# Side-chain swaps in a minibinder against a DUF957 protein

The target was a DUF957 domain-containing protein from Enterobacterales.

Target sequence: MPLTTEEGLQILICWLQDNIDCCTEIIFDSDDALTGSAALLPCIEQALNDVRTVNCLRLLLSPQ

Starting binder sequence: NEASSRSPEQKREAAEVAYRAAKRSARSLSPADRRRIRRLVRRMDRRYRRLMSLSLSDPAFVRHWNFALGGIAVVLAAIPRIRAAA

Predicted starting complex, target first:
């Protein structure tokens, strides 16, 4: 079974959280304002929330 | 990491799905906004292609998986900021 977009983003969130919890520093290029796992995590959580909202709307608009 | 110890195959699938989500989001931007994140997208693309070129048993696989996820996360995080600034 292939992963859904929601599942893929959840894995990315878990990955960011693991980096924070383990104090593992993943070096991101610092050319923009977003560096480090703690700065990225809320952004990706918002992206997951947006996907869930779209999926919910699709279910409401496609009754059986 | 023990509760989320994923197989290399699952890791690659996660990267594929996340990468496609980032590409879709970037493609929805105006041409001007796409130019503003082009460097980040090119770096994400390069890291993703590098990851996909490795066999799942390659000892460097996990290192490149981490680089690819970082590149993807940066692109996904940058898009809403560019939209808000436009």
């Amino acid at each position: 079974m292939p992963l859904t977009t929601e599942e893929g983003l959840q894995i990315l969130i878990c990955w960011l959280q693991d980096n924070i919890d383990c104090c593992t520093e993943i070096i991101f290029d610092s050319d923009d304002a977003l560096t480090g796992s703690a700065a990225l995590l809320p952004c990706i959580e918002q992206a997951l929330n947006d996907v869930r909202t779209v999926n919910c709307l699709r279910l409401l608009l496609s009754p059986q | 990491n023990e509760a989320s110890s994923r197989s290399p195959e699952q890791k690659r699938e996660a990267a594929e799905v996340a990468y496609r989500a980032a590409k879709r989001s970037a493609r929805s931007l105006s041409p001007a906004d796409r130019r503003r994140i082009r460097r980040l997208v090119r770096r994400m693309d390069r890291r993703y292609r590098r990851l996909m070129s490795l066999s799942l048993s390659d000892p460097a696989f996990v290192r490149h998986w981490n680089f690819a996820l970082g590149g993807i996360a940066v692109v996904l995080a940058a898009i809403p900021r560019i939209r808000a600034a436009a």

All structures and binding outcomes here were computed from modeled complexes, and none was measured.

## The binder's third helix and N-terminal loop

With Asn66Ser, the predicted affinity of the binder for the target fell. Asn66, on the binder's third helix, had hydrogen-bonded to target Trp15 and rested against target Ile26, whereas the serine variant could not be placed with confidence. Serine is also polar, but may have been too short to reach the indole. The starting design remained the template, the best design so far and the basis for the next step.

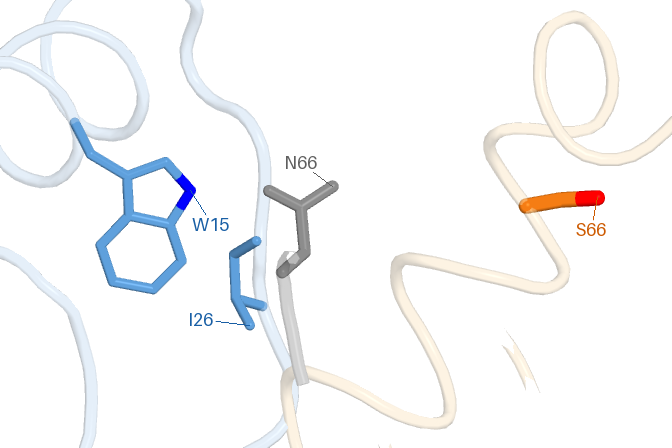
Asn66Ser overlaid on the earlier pose, with the old side chain in gray, the new one in orange, and target Trp15 and Ile26 in blue. In every panel, a dashed line is a polar contact in that particular model; a bond that most other predictions lack is treated as absent in the text.

Modeling estimated that Arg6Leu and Asn66Tyr together diminished binding. Arg6, in the binder's N-terminal loop, had lain against target Ile11, but no reliable pose showed what either new residue did. A bulky tyrosine might have disrupted the hydrogen bond to target Trp15, although this step alone could not separate the swaps. The pair was dropped.

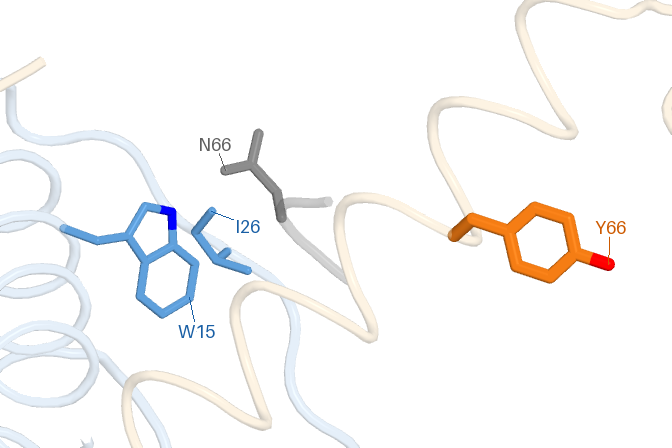
Asn66Tyr superimposed on the earlier pose, beside target Trp15 and Ile26.

Glu2Ser and Arg6Leu gave a binder predicted to bind more strongly than the template. Leu6 kept the contact with target Ile11, a natural partner for an aliphatic side chain. Glu2 had lacked a steady partner, but Ser2 hydrogen-bonded to target Asp18, as did the backbone of binder Ala3. Removing a negative charge may have let the loop approach that aspartate. Neither swap could take sole credit, and both were carried forward.

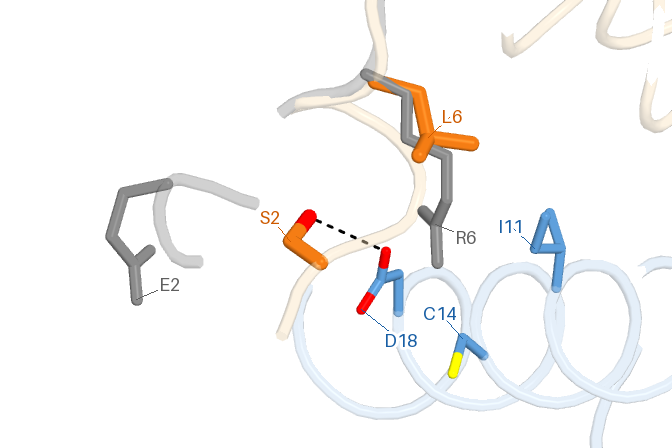
Arg6Leu and Glu2Ser with target Ile11, Cys14 and Asp18.

## The binder's first helix and C-terminal loop

Under Ala21Phe, the modeled interface became stronger. Ala21, on the binder's first helix, had only grazed target Thr5, while the phenyl ring lay against target Thr5, Leu9 and Val51. Covering this largely nonpolar patch apparently outweighed a lost contact between binder Val17 and target Gly8. Phe21 joined the template.

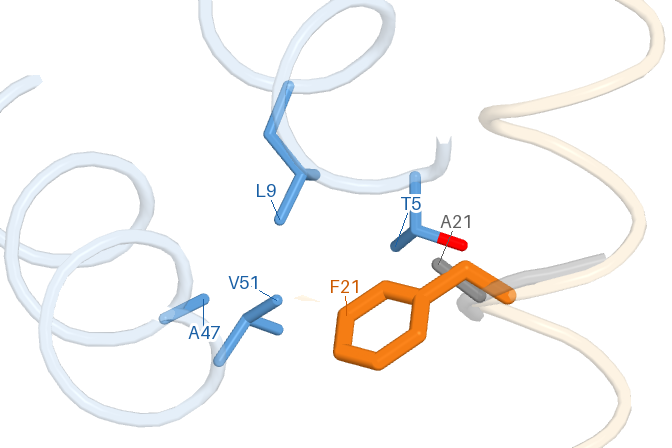
Ala21Phe among target Thr5, Leu9, Ala47 and Val51.

With Glu13Arg and Phe21Ala, predicted affinity fell steeply. Binder Glu13 had touched target Pro2 and Leu3 and hydrogen-bonded to the Leu3 backbone. Arginine, which donates hydrogen bonds where glutamate accepts them, engaged target Met1 and its backbone instead. Binder Ala21 again only brushed target Thr5. Given the previous step, losing the ring probably explained part of the drop, leaving arginine's share uncertain. Neither swap was kept.

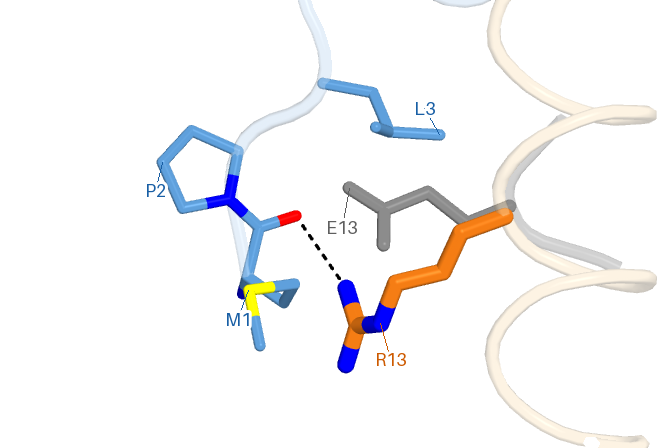
Glu13Arg beside target Met1, Pro2 and Leu3.

The calculation indicated that Arg81Val greatly diminished binding, so the template kept its arginine. In the binder's C-terminal loop, Arg81 had only skimmed target Ala39 and Cys43, yet the valine variant had no dependable placement. Such light contacts did not explain so large a loss.

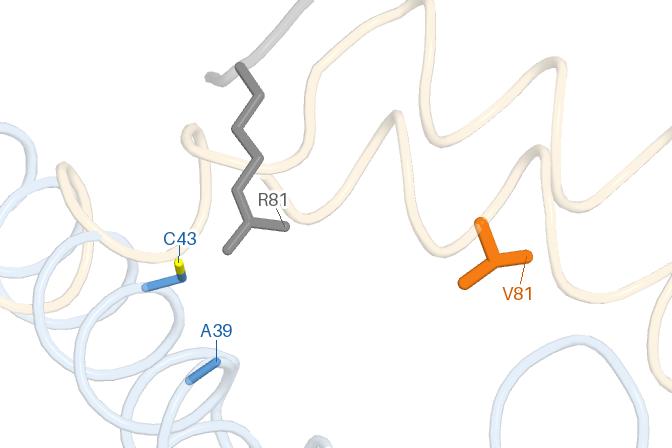
Arg81Val laid over the earlier pose, near target Ala39 and Cys43.

The binder carrying Ala18Leu was expected to bind more tightly than the template. Ala18 on the first helix had made no consistent contact, whereas leucine reached target Gly8, Leu9 and Leu12, plausibly filling the space that glycine leaves on a helix surface. Farther away, binder Arg81 gained a salt bridge to target Asp50, and binder Ile82 gained a contact with target Ala47 and a backbone hydrogen bond to Asp50. Binder Glu13 and Val17 lost touch with target Pro2 and Thr5, respectively. Leu18 was carried forward.

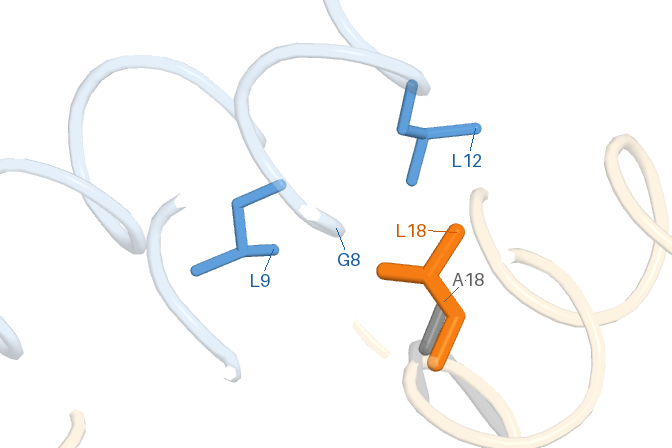
Ala18Leu with target Gly8, Leu9 and Leu12.

## The contact face of the third helix

Under Val74Leu, the computed interface became neither appreciably stronger nor weaker. Both side chains sat against target Phe28 and Leu40, suggesting that this hydrophobic patch had room for an extra carbon but gained little from it. The template retained valine.

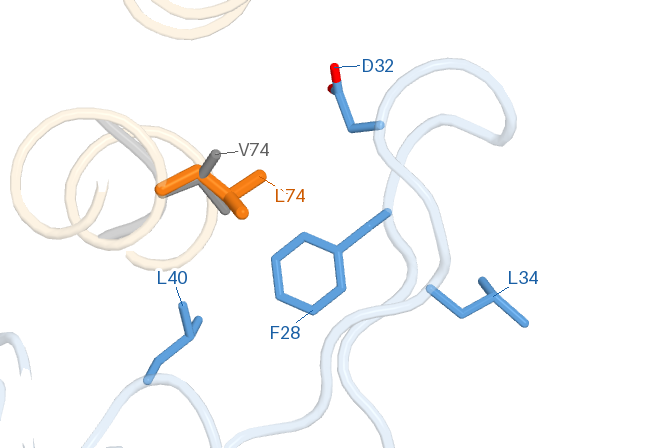
Val74Leu with target Phe28, Asp32, Leu34 and Leu40.

With Ala77Leu, modeled affinity dropped sharply, and the swap was discarded. Binder Ala77 had nestled against target Cys43, and the leucine variant yielded no trustworthy pose. Where a methyl group already reaches the target, there may be no room for more, so leucine could have held the helices apart.

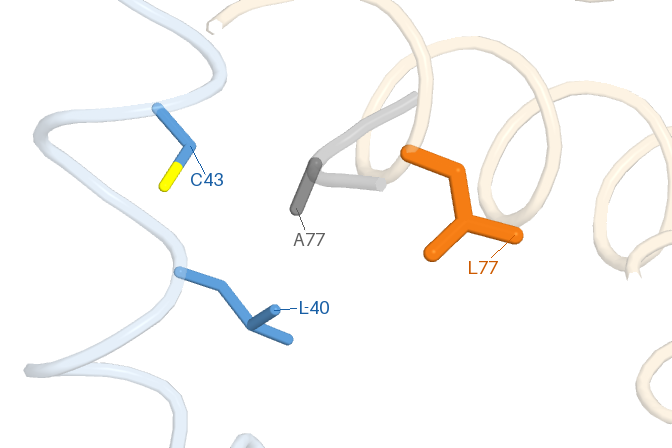
Ala77Leu overlaid on the earlier pose, beside target Leu40 and Cys43.

Modeling estimated that Asn66Ile severely weakened binding, and it left the binder's position uncertain. An isoleucine side chain cannot form the hydrogen bond that Asn66 had made to target Trp15. Alongside the serine and tyrosine variants, this suggested a need for both the polarity and the particular reach of asparagine, which stayed in the template.

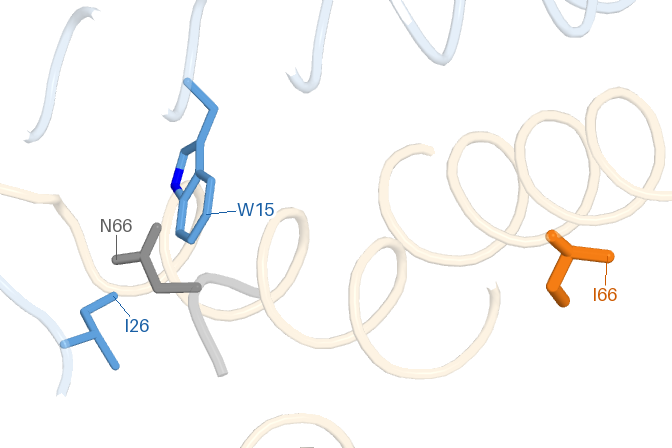
Asn66Ile superimposed on the earlier pose, with target Trp15 and Ile26.

Leu76Lys produced a binder predicted to bind far more weakly than the template. Binder Leu76 had made a hydrophobic contact with target Ile44, and no convincing arrangement emerged with lysine. The likely cost was stripping water from a charged group to bring it against a nonpolar surface. Leucine was retained.

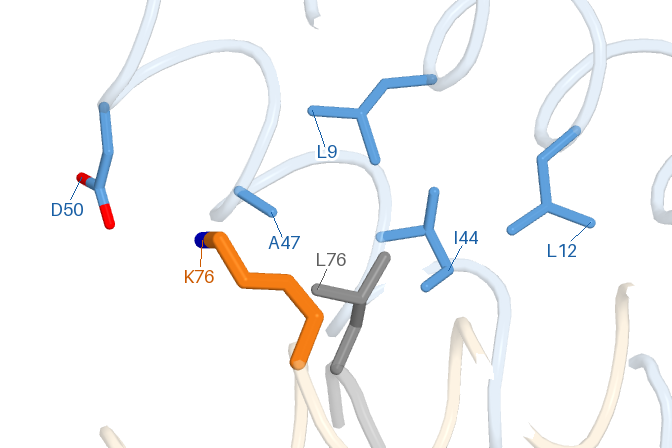
Leu76Lys among target Leu9, Leu12, Ile44, Ala47 and Asp50.

Under Leu69Trp and Ala73Leu, the predicted interface became much weaker. Both residues actually touched more of the target: Trp69 added Ile11 to Leu12 and Trp15, and Leu73 reached beyond Leu12 to Leu16, Phe28, Leu40 and Ile44. But the binder shifted. Its Leu40 and Arg81 met target Asp31 and Cys43, while its Ala3 lost the hydrogen bond to target Asp18, and its Ala14 and Trp65 came away from target Ile11 and Trp15. The combined bulk seemed to have bought local contacts at the expense of overall fit, and neither swap was kept.

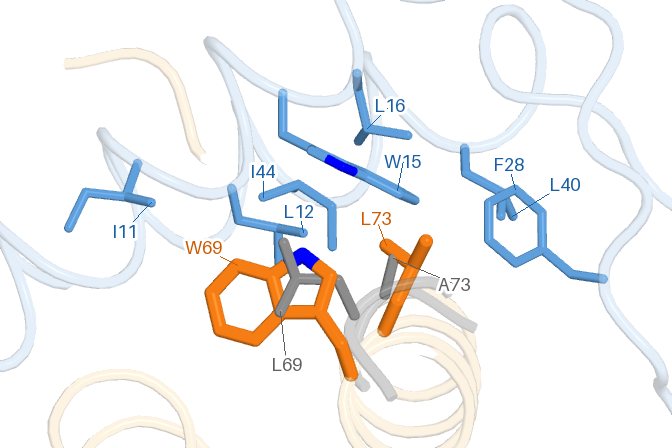
Ala73Leu and Leu69Trp with target Ile11, Leu12, Trp15, Leu16, Phe28, Leu40 and Ile44.

## Around the target's N-terminal segment and C-terminal helix

With Ala14Ser, computed affinity stayed about where it was. Serine on the binder's first helix touched target Ile11 as alanine had, so a small polar group appeared tolerable there. A distant contact between binder Ala86 and target Thr5 disappeared at no evident cost. The template kept Ala14.

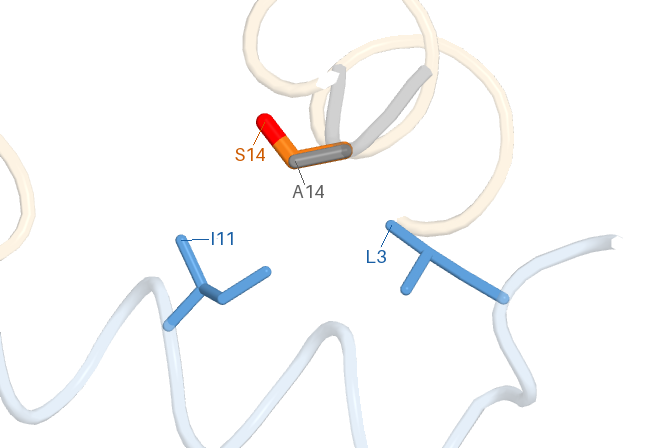
Ala14Ser beside target Leu3 and Ile11.

The calculation suggested that Ala84Trp left binding essentially unchanged. Despite its size, tryptophan in the binder's C-terminal loop merely brushed target Val54, as alanine had, and presumably buried little new surface. Binder Ile82 and Ala86 lost their packing against target Asp50 and Thr5. The swap was not adopted.

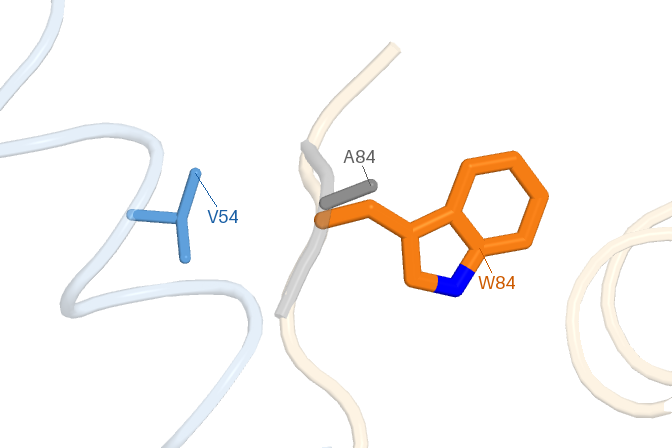
Ala84Trp near target Val54.

Glu13His and Phe21Ile gave a binder expected to bind more weakly than the template. His13 preserved the contact and backbone hydrogen bond with target Leu3 and also touched Pro2, but Ile21 reached only target Thr5, giving up Leu9 and Val51. Binder Arg81 traded its salt bridge for contact with target Leu34 and a hydrogen bond to the target's Ala39 backbone, while binder Leu76 and Ile82 left target Ile44 and Ala47. Isoleucine's shorter reach was a plausible cause, though it was not tested alone. Both swaps were set aside.

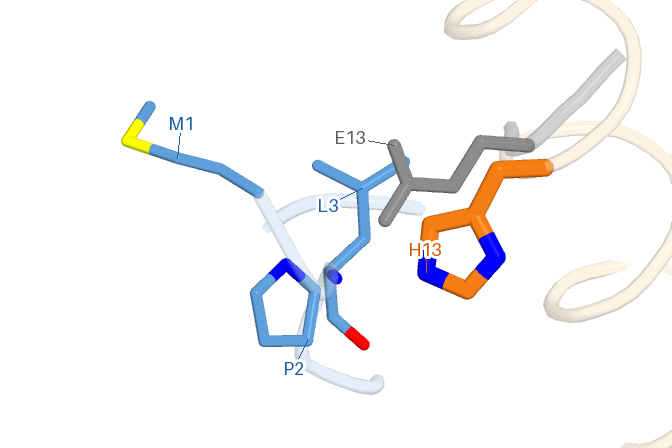
Glu13His with target Met1, Pro2 and Leu3.

Under Phe21Val and Arg81Phe, the modeled interface weakened greatly, and no pose could be assigned with confidence. The swaps removed both the ring that had covered target Thr5, Leu9 and Val51 and the charge that had paired with target Asp50. Either loss could have mattered, since both binder positions had already been sensitive to change. The template was left as it was.

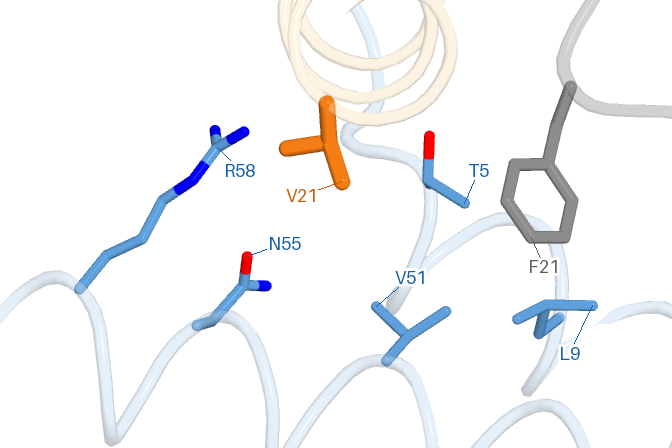
Phe21Val laid over the earlier pose, with target Thr5, Leu9, Val51, Asn55 and Arg58.

## The target's aspartates and the surface around its Leu12

With Ser4His and Arg39His, predicted affinity held roughly steady. In the binder's N-terminal loop, His4 settled against target Asp18, which serine had hardly reached. On its second helix, His39 gave up arginine's salt bridge to target Asp31 and found no steady replacement. The effects may have been small or may have canceled, and neither swap was carried forward.

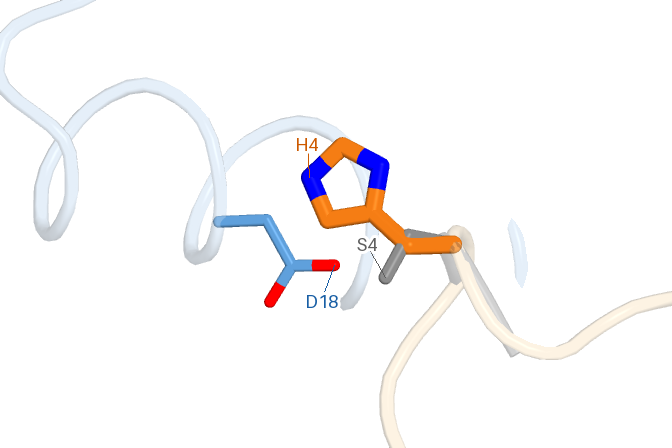
Ser4His beside target Asp18.

Modeling estimated that Leu69Phe and Ala86Leu made little difference to binding, so the template stood. Binder Phe69 kept target Leu12 and Trp15 and added Ile11, while the binder's terminal residue switched from target Thr5 to Val54. At least in this pairing, an aromatic ring seemed to fit at position 69, though its wider contact brought no net benefit.

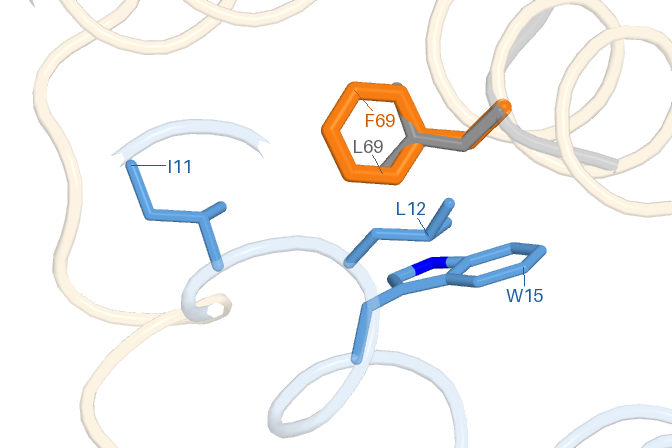
Leu69Phe with target Ile11, Leu12 and Trp15.

The Leu18Phe binder was predicted to bind much more weakly than the template. The ring still met target Gly8 and Leu12 but exchanged Leu9 for Ile11. Meanwhile, target Asp50 lost its salt bridge to binder Arg81, along with its packing and hydrogen bond to binder Ile82. The polar links had appeared with Leu18, suggesting that the shape of this side chain influenced how the C-terminal loop was seated. Leucine stayed.

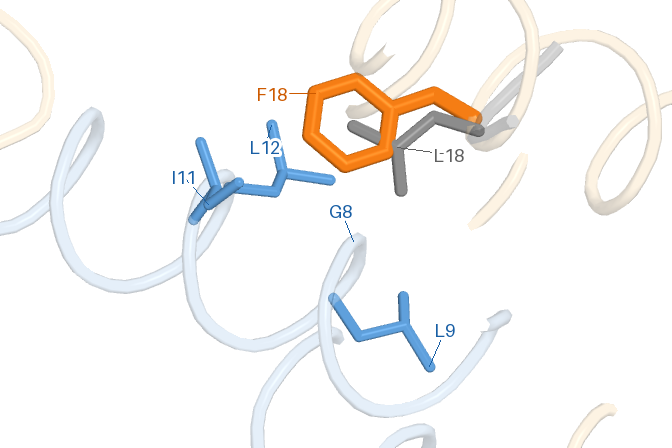
Leu18Phe among target Gly8, Leu9, Ile11 and Leu12.

## The interface as a whole

The best design overall carried Glu2Ser, Arg6Leu, Ala18Leu and Ala21Phe. Its predicted binding was far better than that of the start, and its interface was modeled with confidence.

Final binder sequence: NSASSLSPEQKREAAEVLYRFAKRSARSLSPADRRRIRRLVRRMDRRYRRLMSLSLSDPAFVRHWNFALGGIAVVLAAIPRIRAAA

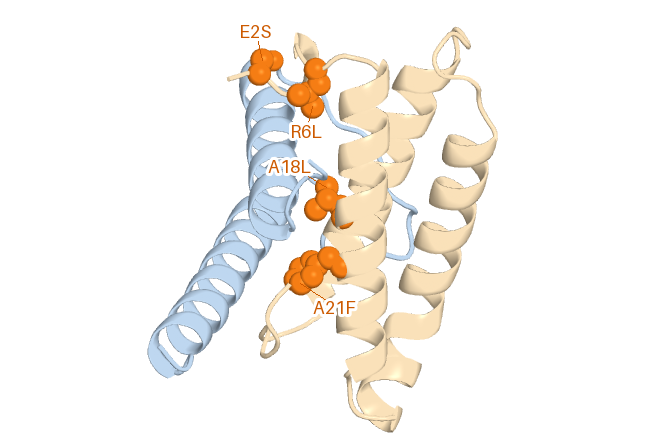
The whole final complex, with the target in pale blue, the binder in pale orange and the side chains that differ from the start as orange spheres.

The predictions favored hydrophobic side chains sized to their sites. On the binder's first helix, that meant leucine at 18 over target Gly8, Leu9 and Leu12, and phenylalanine at 21 spanning target Thr5, Leu9 and Val51. On the third helix, they favored a small residue at 77 against target Cys43 and a nonpolar one at 76 against target Ile44. Binder position 74 accepted valine or leucine, and 69 appeared to accept leucine or phenylalanine.

The favored polar contacts joined binder Asn66 to target Trp15 and binder Arg81 to target Asp50, although that arginine mattered even before its salt bridge appeared. Binder Ser2 and Leu6 were favored as a pair, facing target Asp18 and Ile11. Binder Arg43 formed salt bridges with target Asp29 and Asp32, and binder Trp65 lay against target Trp15, but neither was varied.

The predictions argued against replacing binder Asn66 or Arg81, shrinking Phe21, putting a positive charge at 76, enlarging Ala77, enlarging 69 and 73 together, or going from leucine to phenylalanine at 18. They favored added bulk where an alanine fell short of a nonpolar patch on the target, and only when the larger side chain could reach it without unseating the rest of the binder.